Side-chain replacements in a minibinder against a bacterial cupin

The target was a bacterial protein of the quercetin dioxygenase-like cupin family.

Target sequence: MKQFTATAIALALFASTSAHAETSQFSQGGSRPSMKGPEATFTGLVAIDPLYSDNEHTSHTGGHVTFDPGARSAWHTHPAGQILIVTSGTGWVQEEGAEKRVMRPGDVIWCPPDVKHWHGATATTGVGHIAITNMKDGKNVSWMEKVSDEQYLD

Starting minibinder sequence: MVEIVGFFRLPYRSLDDGSLYVFYYVLYKDNGEYHKRFIIEQQVGPNEKPLDDKELLKLAKKKIKELLKQ

Computed backbone of the complex, before any changes:
Amino acid sequence: MKQFTATAIALALFASTSAHAETSQFSQGGSRPSMKGPEATFTGLVAIDPLYSDNEHTSHTGGHVTFDPGARSAWHTHPAGQILIVTSGTGWVQEEGAEKRVMRPGDVIWCPPDVKHWHGATATTGVGHIAITNMKDGKNVSWMEKVSDEQYLD
Amino acid sequence: MVEIVGFFRLPYRSLDDGSLYVFYYVLYKDNGEYHKRFIIEQQVGPNEKPLDDKELLKLAKKKIKELLKQ
């Protein structure tokens, strides 16, 4: 009777089919903990609201970043680029060697791979934006020096 | 214990009539986790100023108390 291991083979087939199924995921707004922008890589008050992580089907992460007036990222690069989508307020974005640009709700900024840049609020206005950041070899950012007050206000 | 970390002030100007609006958020820490929550939208009149930290603190404490009861 134990020789009817056909049941065991059928169970293995069931386990195999079950392990590969996925269902849609819904994550309600406000249900995910925020992060405070680290002092090592941000100046001023910054909140980072995770939206999603990369998975087996996508090679990018999503976050919503909020900057209080005067707050900004350090200089940094992205090994596979980043898209910023401005959602609220008014901010500044600058790549090394270029003039500072104003970014407003609805603006979309493509930050190419390995181009040194920073982004944040203006001195008098807060800003919110989505960041969609591509992954390369398990990395999506290389942080550099903070943006000094002189550079920021230039 | 809840620690209020700070406030975000997101001003915008209406394209319709030039009115100034400010969206205020609180960042607070509760049991090791950060939470960003909306406090209030203010339409700032010609003779009004944006809310100061004293008023925001009062409103934020009220909002957080309501949220923690849910």
């Amino acid at each position: 009777m134990k020789q009817f291991t056909a049941t065991a083979i059928a169970l293995a087939l069931f386990a195999s089919t079950s392990a590969h199924a996925e269902t849609s995921q819904f994550s309600q707004g406000g249900s995910r903990p925020s992060m405070k922008g680290p002092e090592a890589t941000f100046t001023g008050l910054v909140a980072i609201d995770p939206l999603y992580s990369d998975n087996e089907h996508t090679s990018h992460t999503g976050g919503h970043v909020t900057f209080d007036p005067g707050a900004r990222s350090a200089w940094h690069t992205h090994p596979a680029g980043q898209i910023l989508i401005v959602t609220s307020g008014t901010g500044w974005v600058q790549e090394e060697g270029a003039e500072k640009r104003v970014m407003r709700p609805g603006d979309v900024i493509w930050c190419p791979p390995d181009v040194k840049h920073w982004h944040g609020a203006t001195a008098t206005t807060g800003v919110g934006h989505i960041a969609i950041t591509n992954m390369k070899d398990g990395k999506n950012v290389s942080w550099m020096e903070k943006v000094s007050d002189e550079q920021y206000l230039d | 214990m809840v620690e209020i970390v700070g406030f975000f002030r997101l001003p915008y100007r209406s394209l319709d009539d030039g009115s100034l609006y400010v969206f205020y958020y609180v960042l607070y820490k509760d049991n090791g986790e950060y939470h960003k929550r909306f406090i209030i939208e203010q339409q700032v009149g010609p003779n009004e100023k944006p809310l100061d930290d004293k008023e925001l603190l009062k409103l934020a404490k009220k909002k957080i108390k309501e949220l923690l009861k849910q």

All structures and binding effects described here were computed, and none was measured.

The first candidate, E33R+K36R, was predicted to be damaging. In the starting binder, E33 rested against target P33. Binder K36, on the same third strand, formed a salt bridge with target D49 and hydrogen bonds to target T66 and the backbone of target S34. The candidate could not be placed reliably on the target. Arginine keeps the positive charge of lysine, but its broad guanidinium group may have fitted these partners poorly. The charge reversal at position 33 could also have contributed. The starting sequence remained the working design.

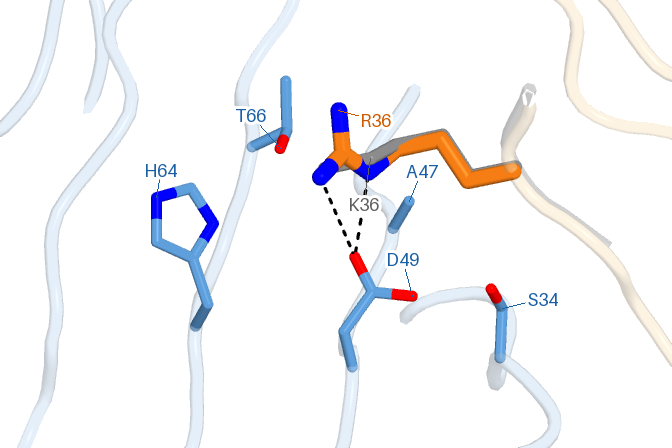
Binder K36R near target S34, D49 and T66, with the old side chain in gray, the new one in orange and target residues in blue. In every panel, a dashed line is a polar contact in that particular model; the text counts only contacts that most of the models share.

G6M reduced predicted binding. Binder G6, in the first strand, only grazed target L45, and with methionine there the model found no dependable binding mode. Glycine lets a neighboring surface come right up to the backbone, so a long side chain may have obstructed the approach to the target.

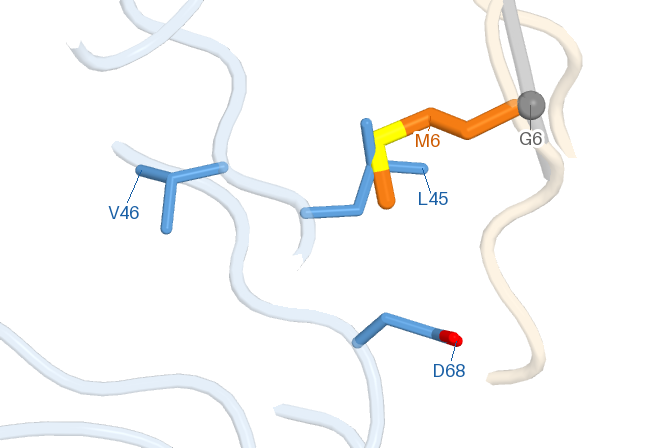
Binder G6M beside target L45, V46 and D68, with the variant laid onto the earlier design's pose.

G6W+R37K also ranked lower than the working design, and its position on the target was uncertain. Tryptophan put still more bulk where glycine had lain close to target L45, consistent with a shortage of room. However, lysine also replaced binder R37, which had hydrogen-bonded to the backbone of target G30, so the two effects could not be separated.

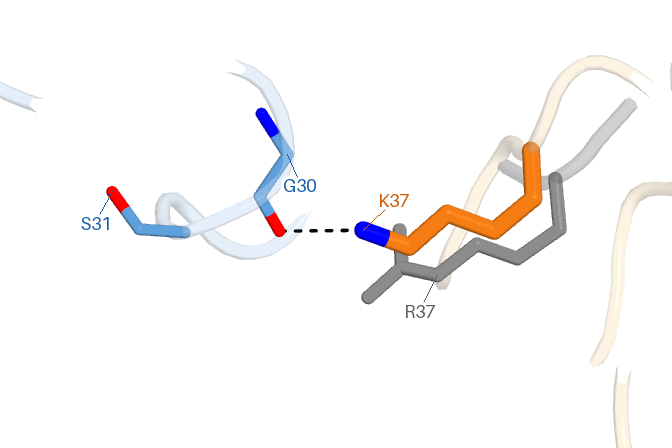
Binder R37K beside target G30 and S31.

For L10Y+R37Q, the predicted effect was negative. Binder L10, in the first strand, had packed against target T66, G126 and V127. No convincing complex emerged for the candidate. A rigid ring with a hydroxyl group may have been hard to accommodate in place of leucine, although the loss of arginine at position 37 was another possible cause.

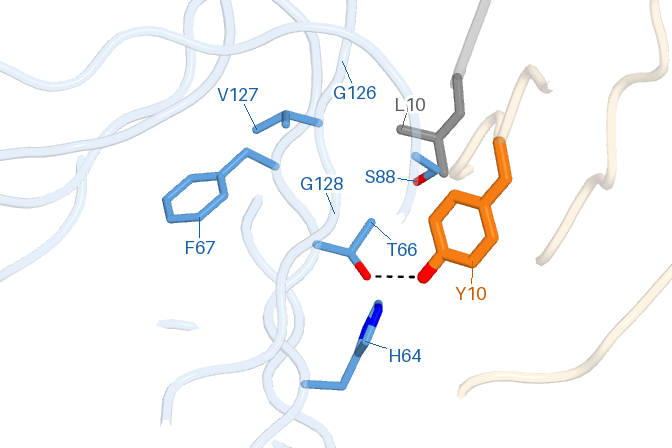
Binder L10Y among target residues including T66, S88, G126 and V127.

E33D was predicted to be tolerated, ranking about level with the working design. Aspartate kept the negative charge but, being one carbon shorter, no longer touched target P33 consistently. That contact therefore appeared to contribute little. With no clear gain, E33 was retained.

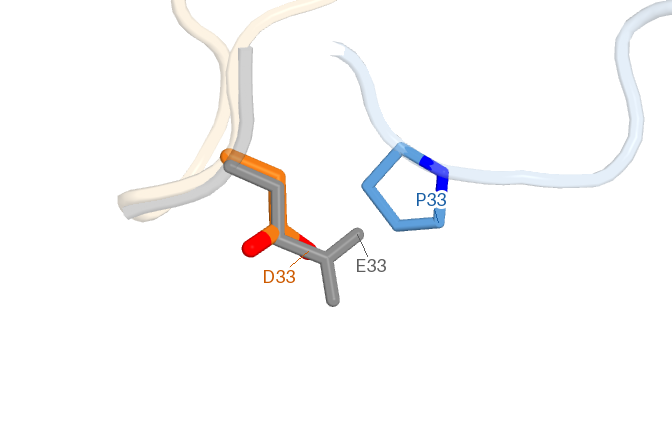
Binder E33D next to target P33.

F8V+R37Q was expected to be a weaker binder. F8, in the binder's first strand, had covered a broad patch made of target L45, V46, A47, T66, F67 and D68. The candidate had no well-defined placement. Valine is short and branches next to the backbone, so it may have left much of the patch uncovered, but the accompanying R37Q prevented a firm attribution.

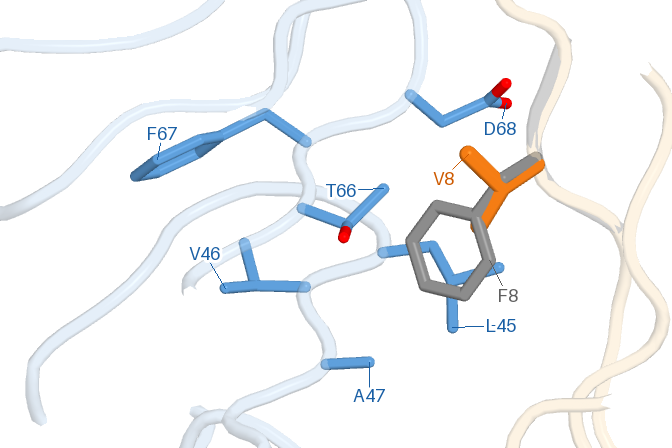
Binder F8V near target L45, V46, A47, T66, F67 and D68, with the variant laid onto the earlier design's pose.

With R37H, predicted binding was essentially unchanged. The hydrogen bond from binder R37 to the backbone of target G30 disappeared, and histidine made no lasting contact of its own. The bond thus seemed dispensable. This cast more suspicion on the replacements at positions 6, 8 and 10 in the earlier pairs, although lysine and glutamine were never tested alone at position 37. The working design kept R37.

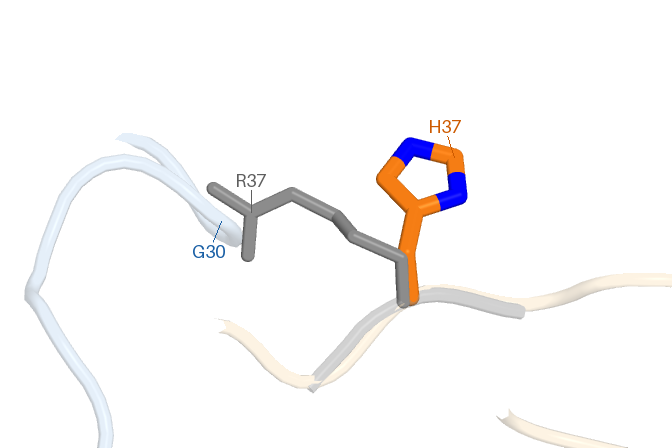
Binder R37H next to target G30.

L27I was predicted to be damaging. Binder L27, in the second strand, had packed against target K36, whose long carbon chain offers a nonpolar surface. With isoleucine, the model could not settle on a bound arrangement. The two residues are equal in size and similarly hydrophobic, which suggested that moving the branch closer to the backbone disturbed packing against the target or within the binder.

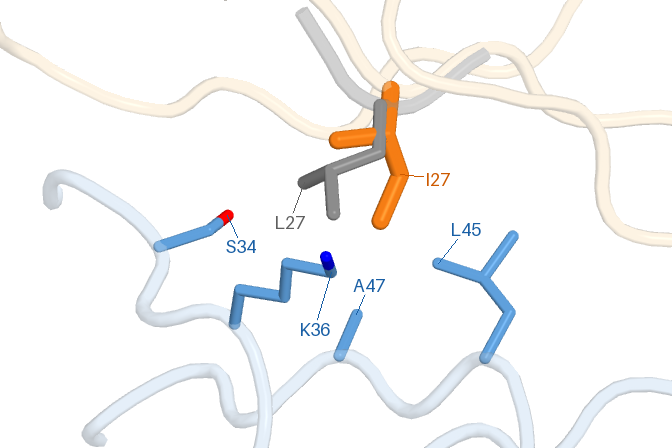
Binder L27I near target S34, K36, L45 and A47.

P11L+K36Q ranked lower. Binder P11 had lain against target T125, and binder K36 had linked target S34, D49 and T66. The candidate's placement was too uncertain to read new contacts. Glutamine can form hydrogen bonds but cannot supply a salt bridge to D49. Both candidates that replaced this lysine fared worse, hinting that its charge and shape mattered, but each carried a second replacement.

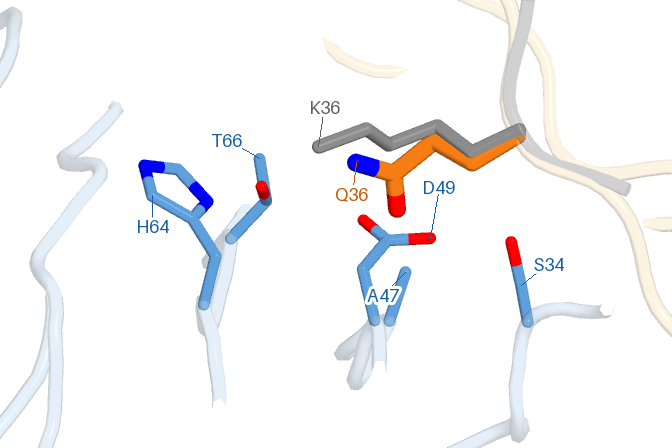
Binder K36Q near target S34, D49 and T66, with the variant laid onto the earlier design's pose.

P11I improved predicted binding and became the working design. Isoleucine kept the packing against target T125 and added a backbone hydrogen bond to it. Proline lacks an amide hydrogen and restricts the backbone, so its removal may have let this part of the first strand settle against the target loop. Neighboring binder residues shifted too. L10 exchanged its contact with target T66 for one with S88, while Y12 began to pack on target S88 and hydrogen-bond to the backbone of G89. Leucine would also have freed the backbone, but it had been tried only alongside K36Q.

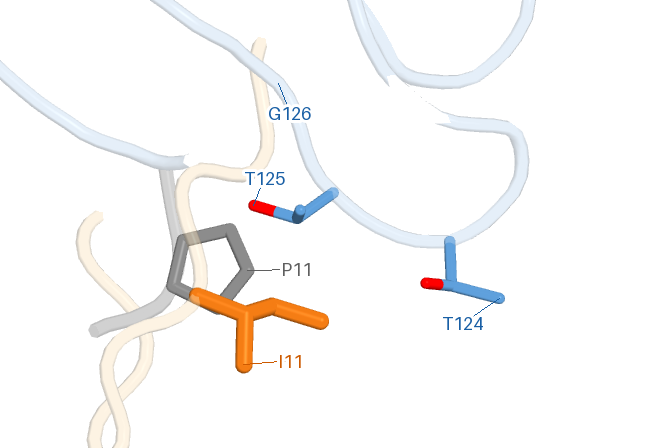
Binder P11I beside target T124, T125 and G126.

F8L was predicted to be advantageous and was carried forward. Leucine kept the contacts with target L45, T66 and D68 but gave up V46, A47 and F67, and binder L10 lost its contact with target S88. The contacts alone did not explain the gain. One possibility was that leucine fitted more comfortably than the rigid ring while still reaching farther than valine.

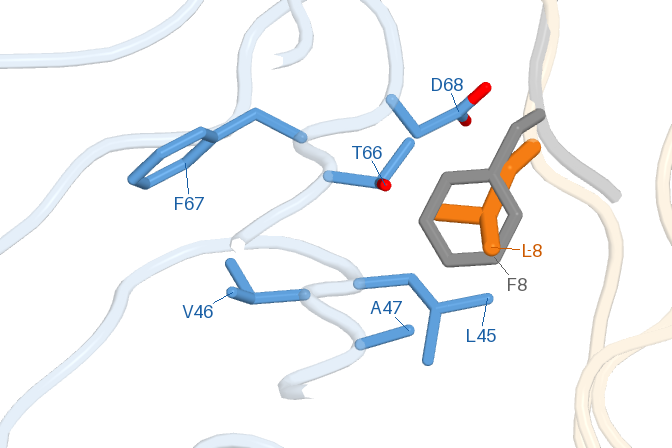
Binder F8L against target L45, V46, A47, T66, F67 and D68.

L10V had a strongly negative predicted effect. Binder L10 had been packing on target G126 and V127. Valine kept G126, lost V127 and picked up S88, while binder L8 regained target A47. The shorter reach toward V127 may have mattered in this sequence, but such modest shifts did not readily account for so large a drop. Leucine stayed for the next candidate.

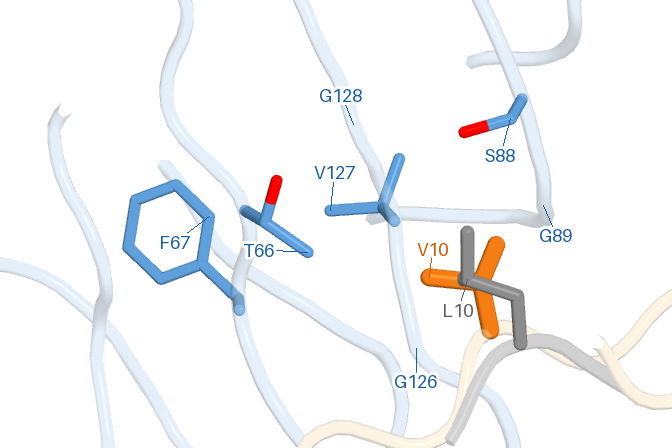
Binder L10V among target residues including S88, G126 and V127.

E41K+Q43H ranked higher and became the working design. Both positions lay in the binder's third strand, and neither made a persistent target contact before or after replacement. The pair made the binder more positive and might have altered long-range electrostatics or the binder's own sheet. Direct contacts offered no explanation, and neither replacement could be credited individually.

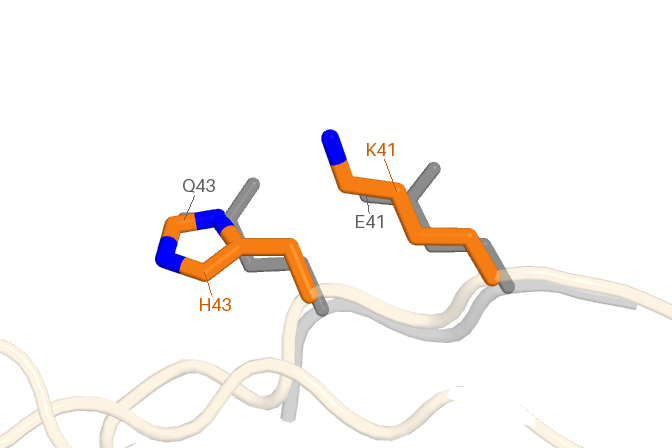
Binder E41K and Q43H, with no target residue close enough to be drawn.

L10V+Y21S was expected to be a stronger binder, and both replacements were kept. In the working design, L10 now touched target S88, G126 and V127, whereas valine touched only S88. Position 21, in the binder's second strand, had no stable target contact as either tyrosine or serine. Elsewhere, binder L8 gained target V46 and A47, binder R9 lost its backbone hydrogen bond with target G126, and binder L27 lost a contact with target A47.

The same valine had been strongly damaging in the earlier prediction, so reaching target V127 was apparently not a general requirement. Its effect seemed to depend on the surrounding sequence, which now included S21, K41 and H43. Removing the tyrosine may have let the binder's strands sit differently, but Y21S was not tested alone.

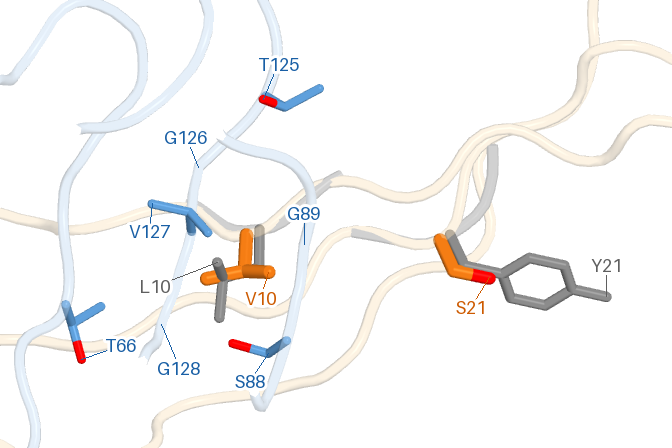
Binder L10V and Y21S, with nearby target residues including S88, G126 and V127.

Predicted binding was reduced by R13E, which was not kept. Neither arginine nor glutamate at this first-strand position of the binder held a contact with the target, so no lost interface bond explained the result. Together with E41K+Q43H, it was compatible with a preference for a more positive binder, though only as a tentative inference.

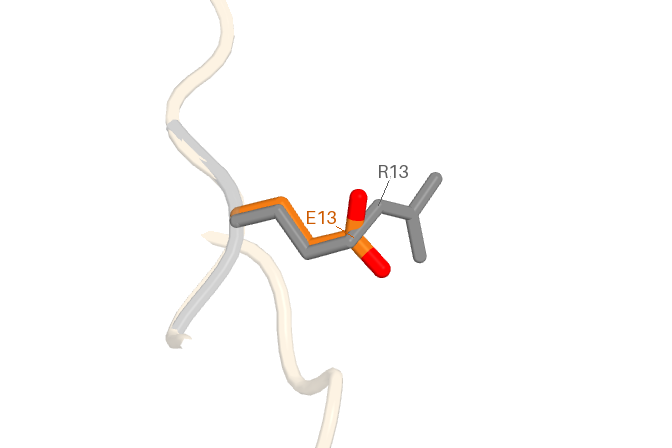
Binder R13E, with no target residue close enough to be drawn.

V10A was predicted to be severely damaging. Binder V10 had packed on target S88, and the alanine candidate gave no trustworthy complex. A single methyl group was probably too small to maintain this packing, and alanine also favors a strand conformation less than valine does. The working design kept V10.

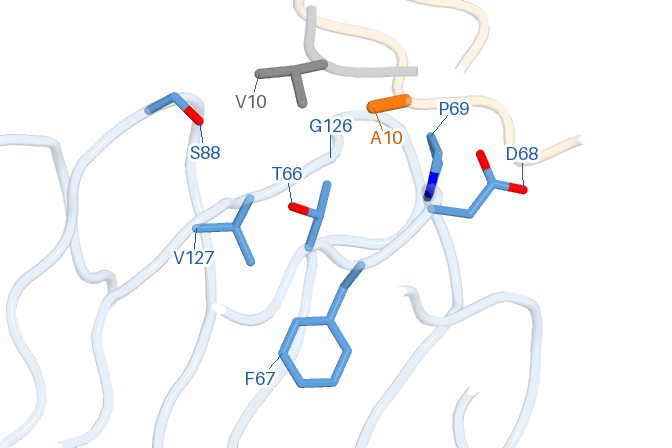
Binder V10A among target residues including T66, S88, G126 and V127.

The best design overall carried F8L+L10V+P11I+Y21S+E41K+Q43H. It ranked far higher than the starting binder, and its interface was predicted with confidence.

Final minibinder sequence: MVEIVGFLRVIYRSLDDGSLSVFYYVLYKDNGEYHKRFIIKQHVGPNEKPLDDKELLKLAKKKIKELLKQ

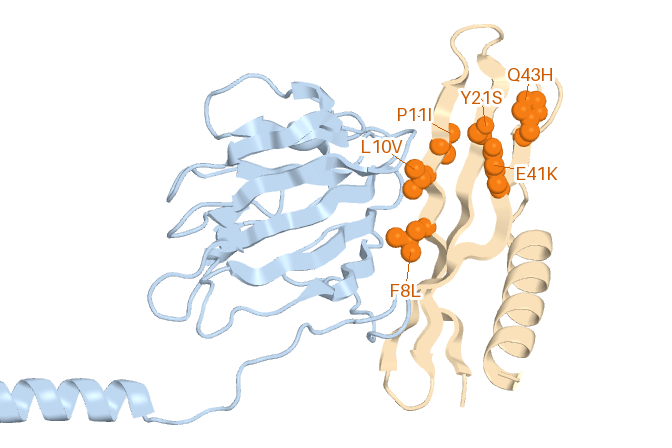
The final complex, with the target in pale blue, the binder in pale orange and the side chains that differ from the start as orange spheres.

For this target, the predictions favored a first binder strand with medium-sized aliphatic side chains. Leucine was preferred at position 8, against target L45, V46, A47, T66 and F67, and isoleucine was preferred to proline at position 11, against target T125. Position 10, by target S88, suited leucine or valine depending on the rest of the sequence. Binder R9 formed a salt bridge with target D68, and binder Y12 engaged target S88 and G89, though neither was varied.

The rest of the modelled interface centered on target residues 34 to 36 and D49. Binder Y34 paired its backbone with target S34 and packed on M35 and K36, and binder V5 and L27 also lay against target K36. Lysine appeared the safest choice at binder position 36, where it joined target S34, D49 and T66. Binder positions 33 and 37 each tolerated the loss of their contact.

The predictions argued against a large side chain at binder position 6, alanine at 10, glutamate at 13 and isoleucine at 27. Tyrosine at 10 and valine at 8 were also suspect, though seen only in pairs. K41 with H43, and S21 with V10, were favored as combinations, so positions away from the target also deserved attention.